Mutating a minibinder against a UPF0149 family protein

The target was a UPF0149 family protein from an unclassified Mesorhizobium.

Target sequence: MSAIDDMALSDEALEAWMAIKPAPRPLVRTMSALDGFVTAAVTGPRFADPQDWMCPLMGLPRDALAKGSATDHAVFASVARIHNRINETLFDRPQDYAPRFATKPSGGIDPRPWCQGFHAAINLNIKNGNRYSTSTTPTTACCCRS

Starting binder sequence: MEELKVKVKSFEEALEIIKKEKSGIFYFKVKEGGKITFGFIIIKEKKLILVSSPLKSKEMKEKLKEFFKEAEKIVKEN

The two are predicted to dock like this:
Amino acid sequence: MSAIDDMALSDEALEAWMAIKPAPRPLVRTMSALDGFVTAAVTGPRFADPQDWMCPLMGLPRDALAKGSATDHAVFASVARIHNRINETLFDRPQDYAPRFATKPSGGIDPRPWCQGFHAAINLNIKNGNRYSTSTTPTTACCCRS
Amino acid sequence: MEELKVKVKSFEEALEIIKKEKSGIFYFKVKEGGKITFGFIIIKEKKLILVSSPLKSKEMKEKLKEFFKEAEKIVKEN
Repeated sequence: MSAIDDMALSDEALEAWMAIKPAPRPLVRTMSALDGFVTAAVTGPRFADPQDWMCPLMGLPRDALAKGSATDHAVFASVARIHNRINETLFDRPQDYAPRFATKPSGGIDPRPWCQGFHAAINLNIKNGNRYSTSTTPTTACCCRS
Repeated sequence: MEELKVKVKSFEEALEIIKKEKSGIFYFKVKEGGKITFGFIIIKEKKLILVSSPLKSKEMKEKLKEFFKEAEKIVKEN
């Protein structure tokens, strides 16, 4: 068991935290949207410093990695765990990668939160001056679903 | 300052920093073999978090695994 698993929140706890966090709000509020965001971060043109993407993603101040609460650090560990799992899956078993789509109340899949998270990551990286290849554009990612 | 963003030439240099510093929060940018490899470690109460750059090779993945394993030993022993 890695140290990151010891610090990380359960998916349920992380989703609850994102849903109820007061302003500044996280850029995403569901596990589906978080999965889309982190997938875009993994597939982006370069690894960005965590202050530039993890802090704004979770609505936490830039210095929260250093000066944040134990809960802030557990949130960062949870995001890092998701990032590393997607990174390893895409490298080792890309055919096993599957977007974590939401489920509609009726029981069908809903890809829209995932795509919204992916778009949020793209928009954040453009704002930070990063460039994306055409294979990672939001249109391409959304068109591959359904 | 408790936040360190450190550019190092190798994983071995990063391990020396971790050994010297008993606690704190560290960000490492490792450049190895002319390639930039990213990672960061948060050391808090003997707990580590590693986030790697996108994996480019099996060799890099194995080096990162070995680095993390050695970093955990250092933190637990000190």

All structures and binding effects described here were predicted by computation, and none was measured.

1. The first variant introduced K29Y+F40D+S53A into the starting binder, the initial parent. Binder F40 had packed on target F47, P50 and M54, S53 had touched target F47 and made a backbone hydrogen bond to N87, and K29 had no steady contact. Predicted affinity was lower, and the parent was kept. No reliable pose emerged, plausibly because aspartate put a charge against a nonpolar patch.

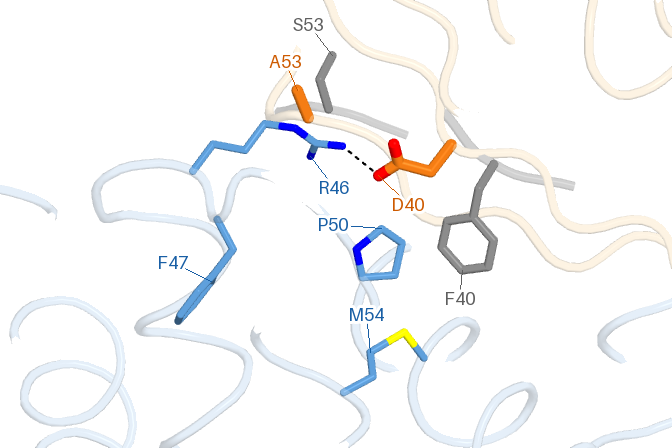
F40D and S53A near target F47, P50 and M54, with old side chains gray, new ones orange and target residues blue. In every panel, a dashed line is a polar contact in that particular model; a bond that most other predictions lack is treated as absent in the text.

2. In I25V+K44Y+P54D, the replaced residues had contacted target L65 and A66 (I25), H73 (K44, with a hydrogen bond) and F47 (P54). The variant had lower predicted affinity and was dropped. Its placement was uncertain, but a shorter side chain at 25 and a charge at 54 may both have weakened nonpolar packing.

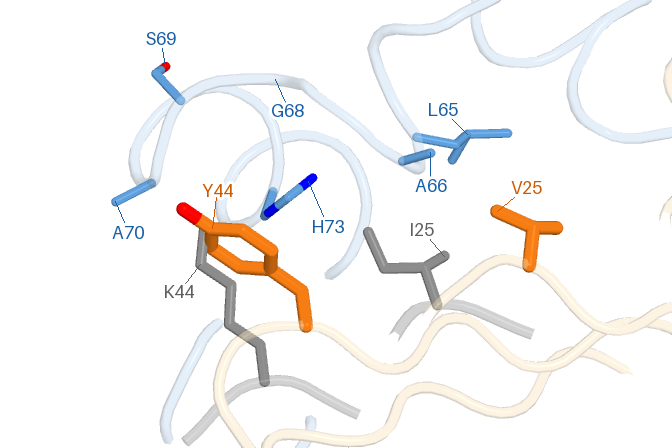
K44Y and I25V near target L65, A66 and H73.

3. K29H+L48K changed K29, which lacked a steady partner, and L48, whose backbone hydrogen-bonded to that of target I4. Predicted affinity was about the same, so the parent stayed. Binder H29 hydrogen-bonded to target D49, K48 rested on target A3, and Y27 reached target Q51, yet these new contacts brought no net benefit.

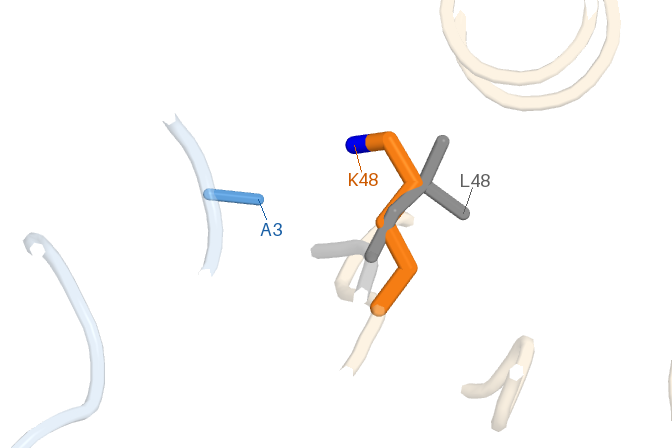
L48K beside target A3.

4. Next came I42F+K58R+K61F. Binder I42 had only grazed target L65, and K58 target F91, while K61 had packed on F91 and formed a salt bridge with target D92. Predicted affinity was higher, and this variant became the parent. F42 lay against target L65 and H73, F61 covered target E88, F91 and D92, and R58 took over the salt bridge while also touching F91. The rings probably added buried surface without sacrificing the charge pair, although no mutation was tested alone.

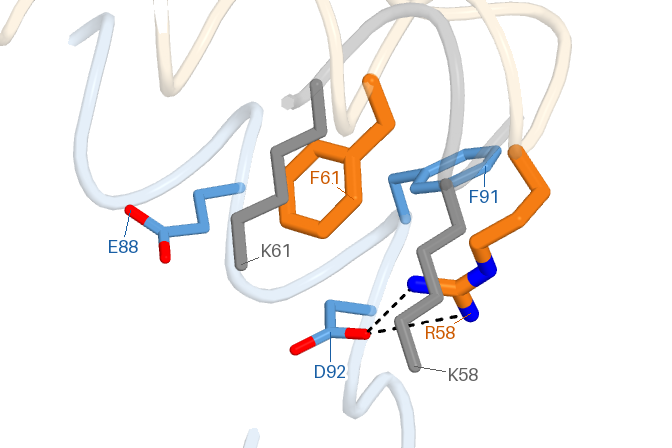
K61F and K58R with target E88, F91 and D92.

5. M1F+F61R+K76F altered binder M1, which lay on target A66, and F61, on target E88, F91 and D92. It also replaced K76, which touched target A3 and hydrogen-bonded to the backbone of target M1. Predicted affinity was far lower, and the parent stood. No dependable complex was modelled. Losing the ring against target F91 may have contributed, though lysine had been accommodated there earlier.

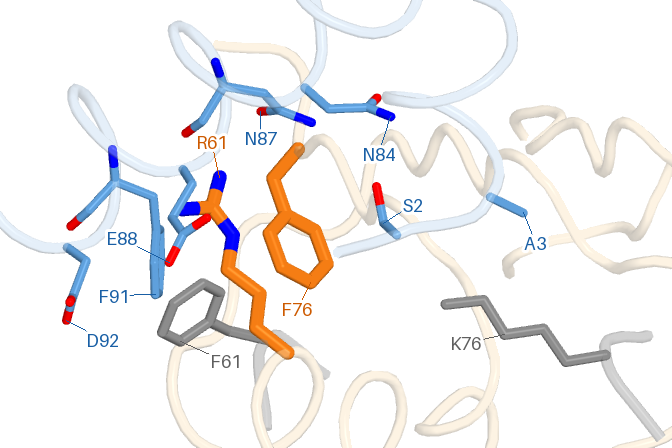
F61R and K76F laid onto the parent's pose, near target A3, E88, F91 and D92.

6. K47R+L48R placed arginines in the binder's fourth strand, where K47 had packed on target M7 and L48 had brushed target A3, I4 and M7. With lower predicted affinity, the pair was discarded. The pose was unresolved. Since lysine at 48 had been tolerated in variant 3, the bulky guanidinium groups seemed a likelier cause than positive charge alone.

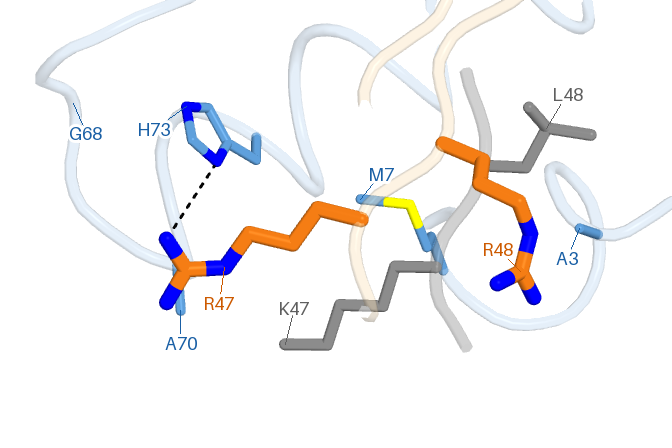
K47R and L48R near target A3, M7 and H73.

7. F38Q+I49E+K76F replaced F38, which sat on target R46, F47 and A48, I49, which sat on target M7, F76 and A77, and K76, at target M1 and A3. The result was a far lower predicted affinity, and nothing was carried forward. The binder could not be placed reliably, perhaps because glutamine and glutamate are costly to strip of water against largely hydrophobic surfaces.

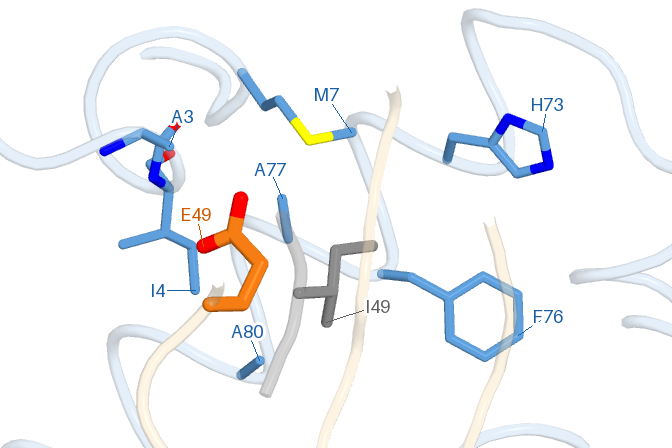
I49E laid onto the parent's pose, near target M7, F76 and A77.

8. I49K+R58K+E70K again removed the isoleucine from target M7, F76 and A77, along with the arginine at target F91 and D92. Binder E70 had no steady contact. Predicted affinity was essentially unchanged, and the parent was retained. The binder adopted a different pose, with K49 touching target F47 and forming a salt bridge with D49, while K58 and K70 made no lasting contact. The result therefore did not show that lysine suited the original hydrophobic site.

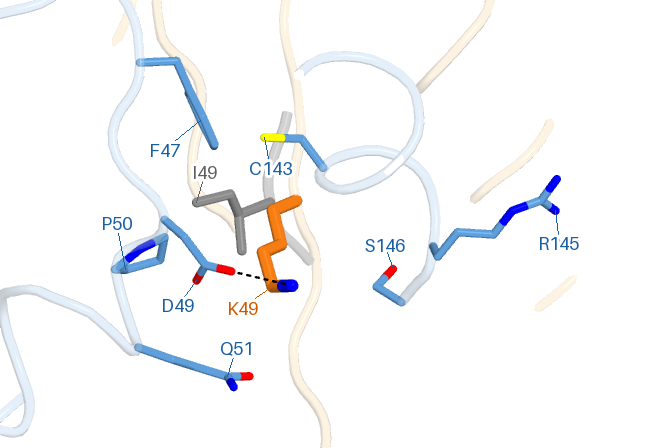
I49K near target F47 and D49, with the parent laid onto the variant's pose.

9. F42L+I49L+K76Y changed the residues facing target L65 and H73 (F42), M7, F76 and A77 (I49), and M1 and A3 (K76). Predicted affinity came out lower, so the variant was set aside. It had no well-defined pose. Both leucines preserved nonpolar character, suggesting that shape mattered too, unless the tyrosine was responsible.

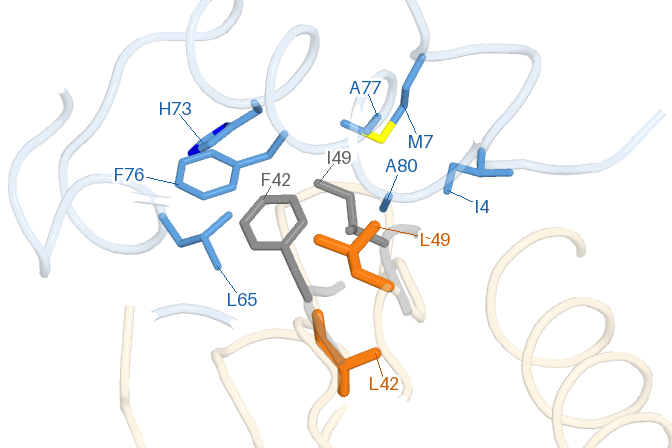
I49L and F42L laid onto the parent's pose, near target M7, L65, H73 and F76.

10. Before K5R+F38Y+L48M, the parent's K5 had no steady contact, F38 lay on target R46, F47 and A48, and L48 skimmed target A3, I4 and M7. Predicted affinity was far higher, making this the new parent. R5 formed a salt bridge with target D49, despite the like charge of target R62 nearby. Y38 stayed on target F47, and M48 made only light contact. Elsewhere, binder E3 paired with target R62, and binder K47 and S52 gained hydrogen bonds to target H73 and N87, respectively. These polar contacts may have outweighed the packing lost by binder I25 and F40.

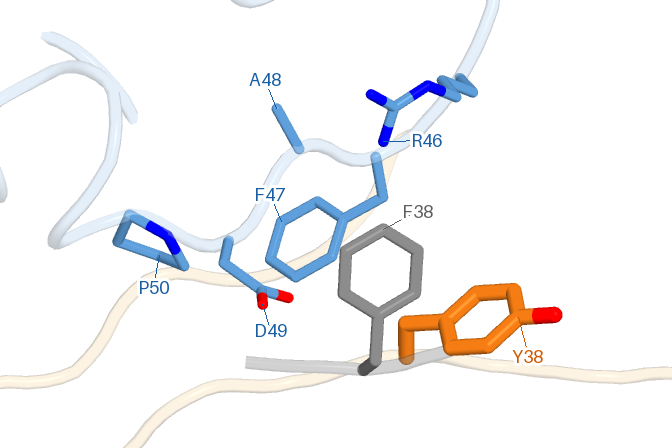
F38Y beside target R46, F47 and A48.

11. K47P+L50V altered K47, which touched target M7 and hydrogen-bonded to H73, and L50, whose backbone bonded to target N84. Predicted affinity was far lower, and both mutations were rejected. No convincing pose was found. Proline lacks both lysine's amine and a backbone NH, so it could have removed the bond to target H73 and distorted the fourth strand.

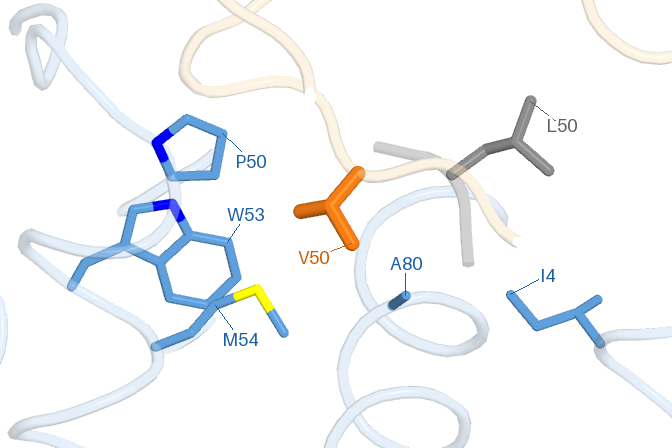
L50V with target I4, W53, M54 and A80.

12. Y38S+K76Y replaced the ring lying on target F47 and a lysine that now scarcely reached target M1. The variant's predicted affinity was far lower, leaving the parent in place. Its binding geometry was uncertain. Serine was probably too small to cover target F47, but every variant with an aromatic residue at 76 also fared poorly, so the causes could not be separated.

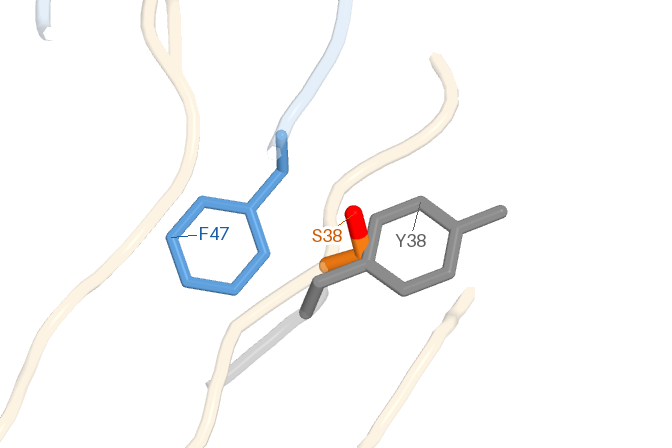
Y38S laid onto the parent's pose, beside target F47.

13. E3K+I49R+S52G replaced E3, which bonded to target Q51 and R62, I49, which lay on target M7, F76 and A77, and S52, which hydrogen-bonded to target N84 and N87. Far lower predicted affinity ruled the variant out. Without a trustworthy pose, the possible causes included repulsion from target R62, a charge in the hydrophobic site and loss of the serine hydroxyl.

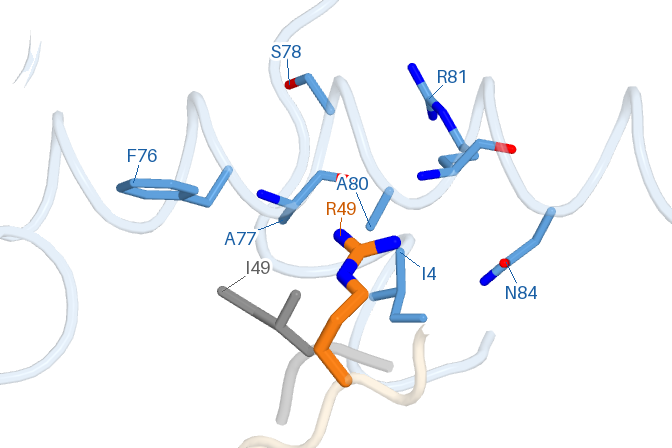
I49R laid onto the parent's pose, near target F76, A77 and A80.

14. F40Y+L50A+F61H changed F40, now on target P50, Q51 and L65, L50, backbone-bonded to target N84, and F61, on target E88, F91 and D92. Predicted affinity was lower, and the parent remained. All those contacts persisted, and Y40 added a hydrogen bond to target Q51 as binder Y27 lost its own. Binder E3 also lay near the like charge of target D49, but the contacts offered no clear explanation.

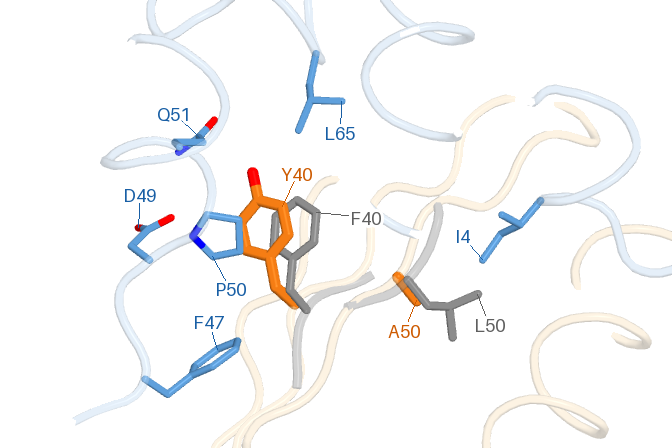
F40Y and L50A with target I4, P50, Q51 and L65.

15. L55I+S57N modified the loop after the fourth strand, where L55 packed on target N87 and F91 and S57 grazed F91. Higher predicted affinity made this variant the parent. I55 contacted target N87, E88 and F91 and made a backbone hydrogen bond to N87, while N57 remained peripheral. Binder F40 regained target F47, although R5 lost its salt bridge and S52 a backbone bond. The beta-branched isoleucine may have seated the loop better on the target helix, but its effect was not isolated.

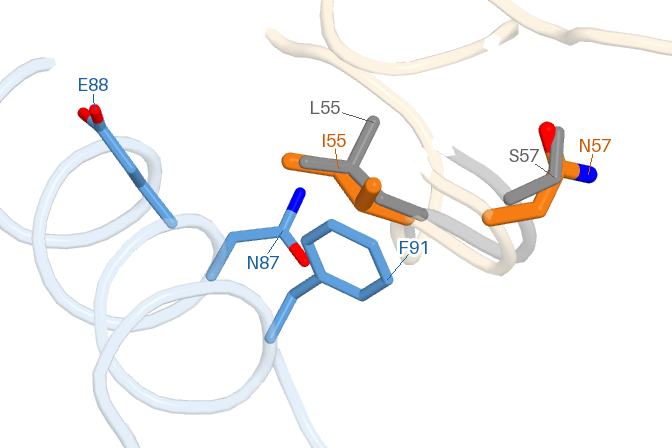
L55I and S57N beside target N87, E88 and F91.

16. K44W+I55L replaced K44, in slight contact with target A66 and H73, and I55, which engaged target N87, E88 and F91. Predicted affinity was far lower, so the parent was kept. W44 hardly reached target H73, and L55 retained only target F91, although the R5 salt bridge returned. This fitted a preference for isoleucine in the loop, with a possible further cost from the bulky tryptophan.

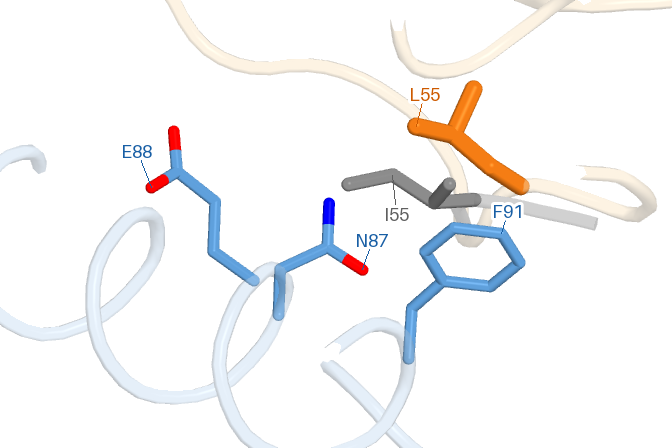
I55L beside target N87, E88 and F91.

17. In Y38F+V51M, the old tyrosine had rested on target F47, and the valine on target F47, P50, M54, A80 and H83. Predicted affinity was higher, and both mutations were adopted. F38 still covered target F47, suggesting that the hydroxyl was dispensable. M51 exchanged target F47 for W53 while keeping the other contacts, and R5 again paired with target D49. The longer, flexible methionine probably filled this hydrophobic site more fully.

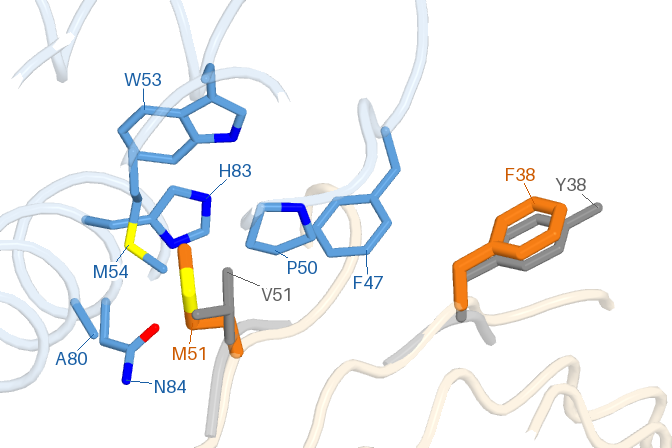
V51M and Y38F with target F47, P50, W53, M54, A80 and H83.

18. Y27N+N57S+F68D replaced Y27, which packed on target D49 and P50 and hydrogen-bonded to Q51, N57, which brushed target F91, and F68, which had no steady contact. Predicted affinity was about level, and the parent stayed. N27 hydrogen-bonded to target D49, perhaps offsetting the lost ring, while S57 and D68 had little or no contact.

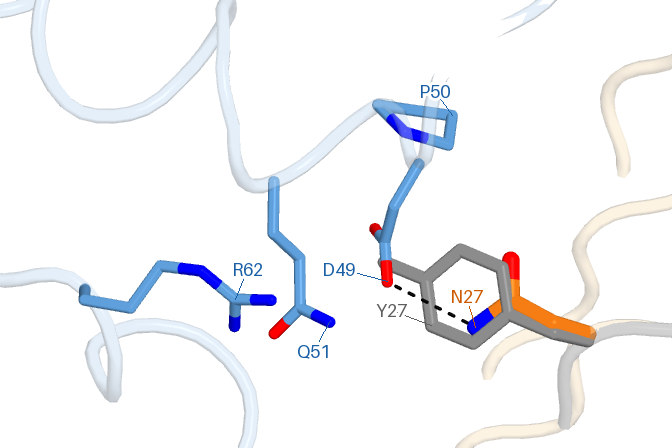
Y27N near target D49, P50 and Q51.

The best design was variant 17, which carried K5R+I42F+L48M+V51M+L55I+S57N+K58R+K61F. Its interface was modelled with confidence, and its predicted affinity was far higher than that of the starting binder.

Final binder sequence: MEELRVKVKSFEEALEIIKKEKSGIFYFKVKEGGKITFGFIFIKEKKMILMSSPIKNREMFEKLKEFFKEAEKIVKEN

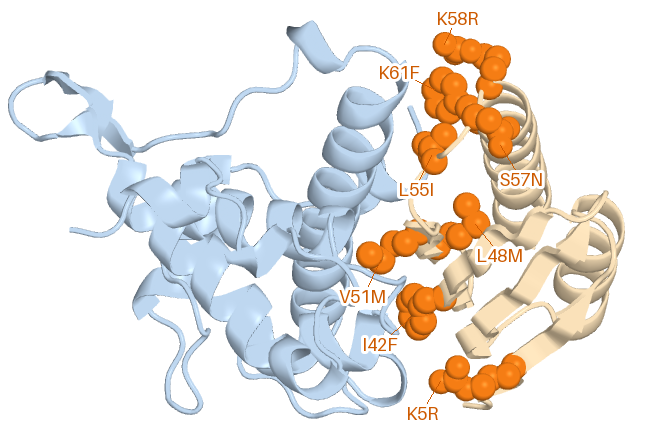
The final complex, with the target pale blue, the binder pale orange and side chains that differ from the start as orange spheres.

Against this target, the predictions favored a hydrophobic strand face: an aromatic ring at binder position 38 for target F47, phenylalanine at 40 for target F47, P50 and L65, and phenylalanine at 42 for target L65 and H73. Alongside these, they favored isoleucine at 49 for target M7, F76 and A77, and methionine at 51 reaching target W53. Binder I55, R58 and F61 suited the surface around target F91, with the arginine pairing with target D92. Polar support came from binder R5 at target D49, K47 at target H73, and hydrogen bonds from binder residues 50, 52, 53 and 55 to target N84 and N87.

The predictions disfavored variants with small or polar nonaromatic residues at 38 or 40, proline or arginine at 47, arginine or histidine at 61, or an aromatic residue at 76. Charge at 49 accompanied either far lower predicted affinity or a different pose. Because mutations were always combined, each of these preferences remained an inference.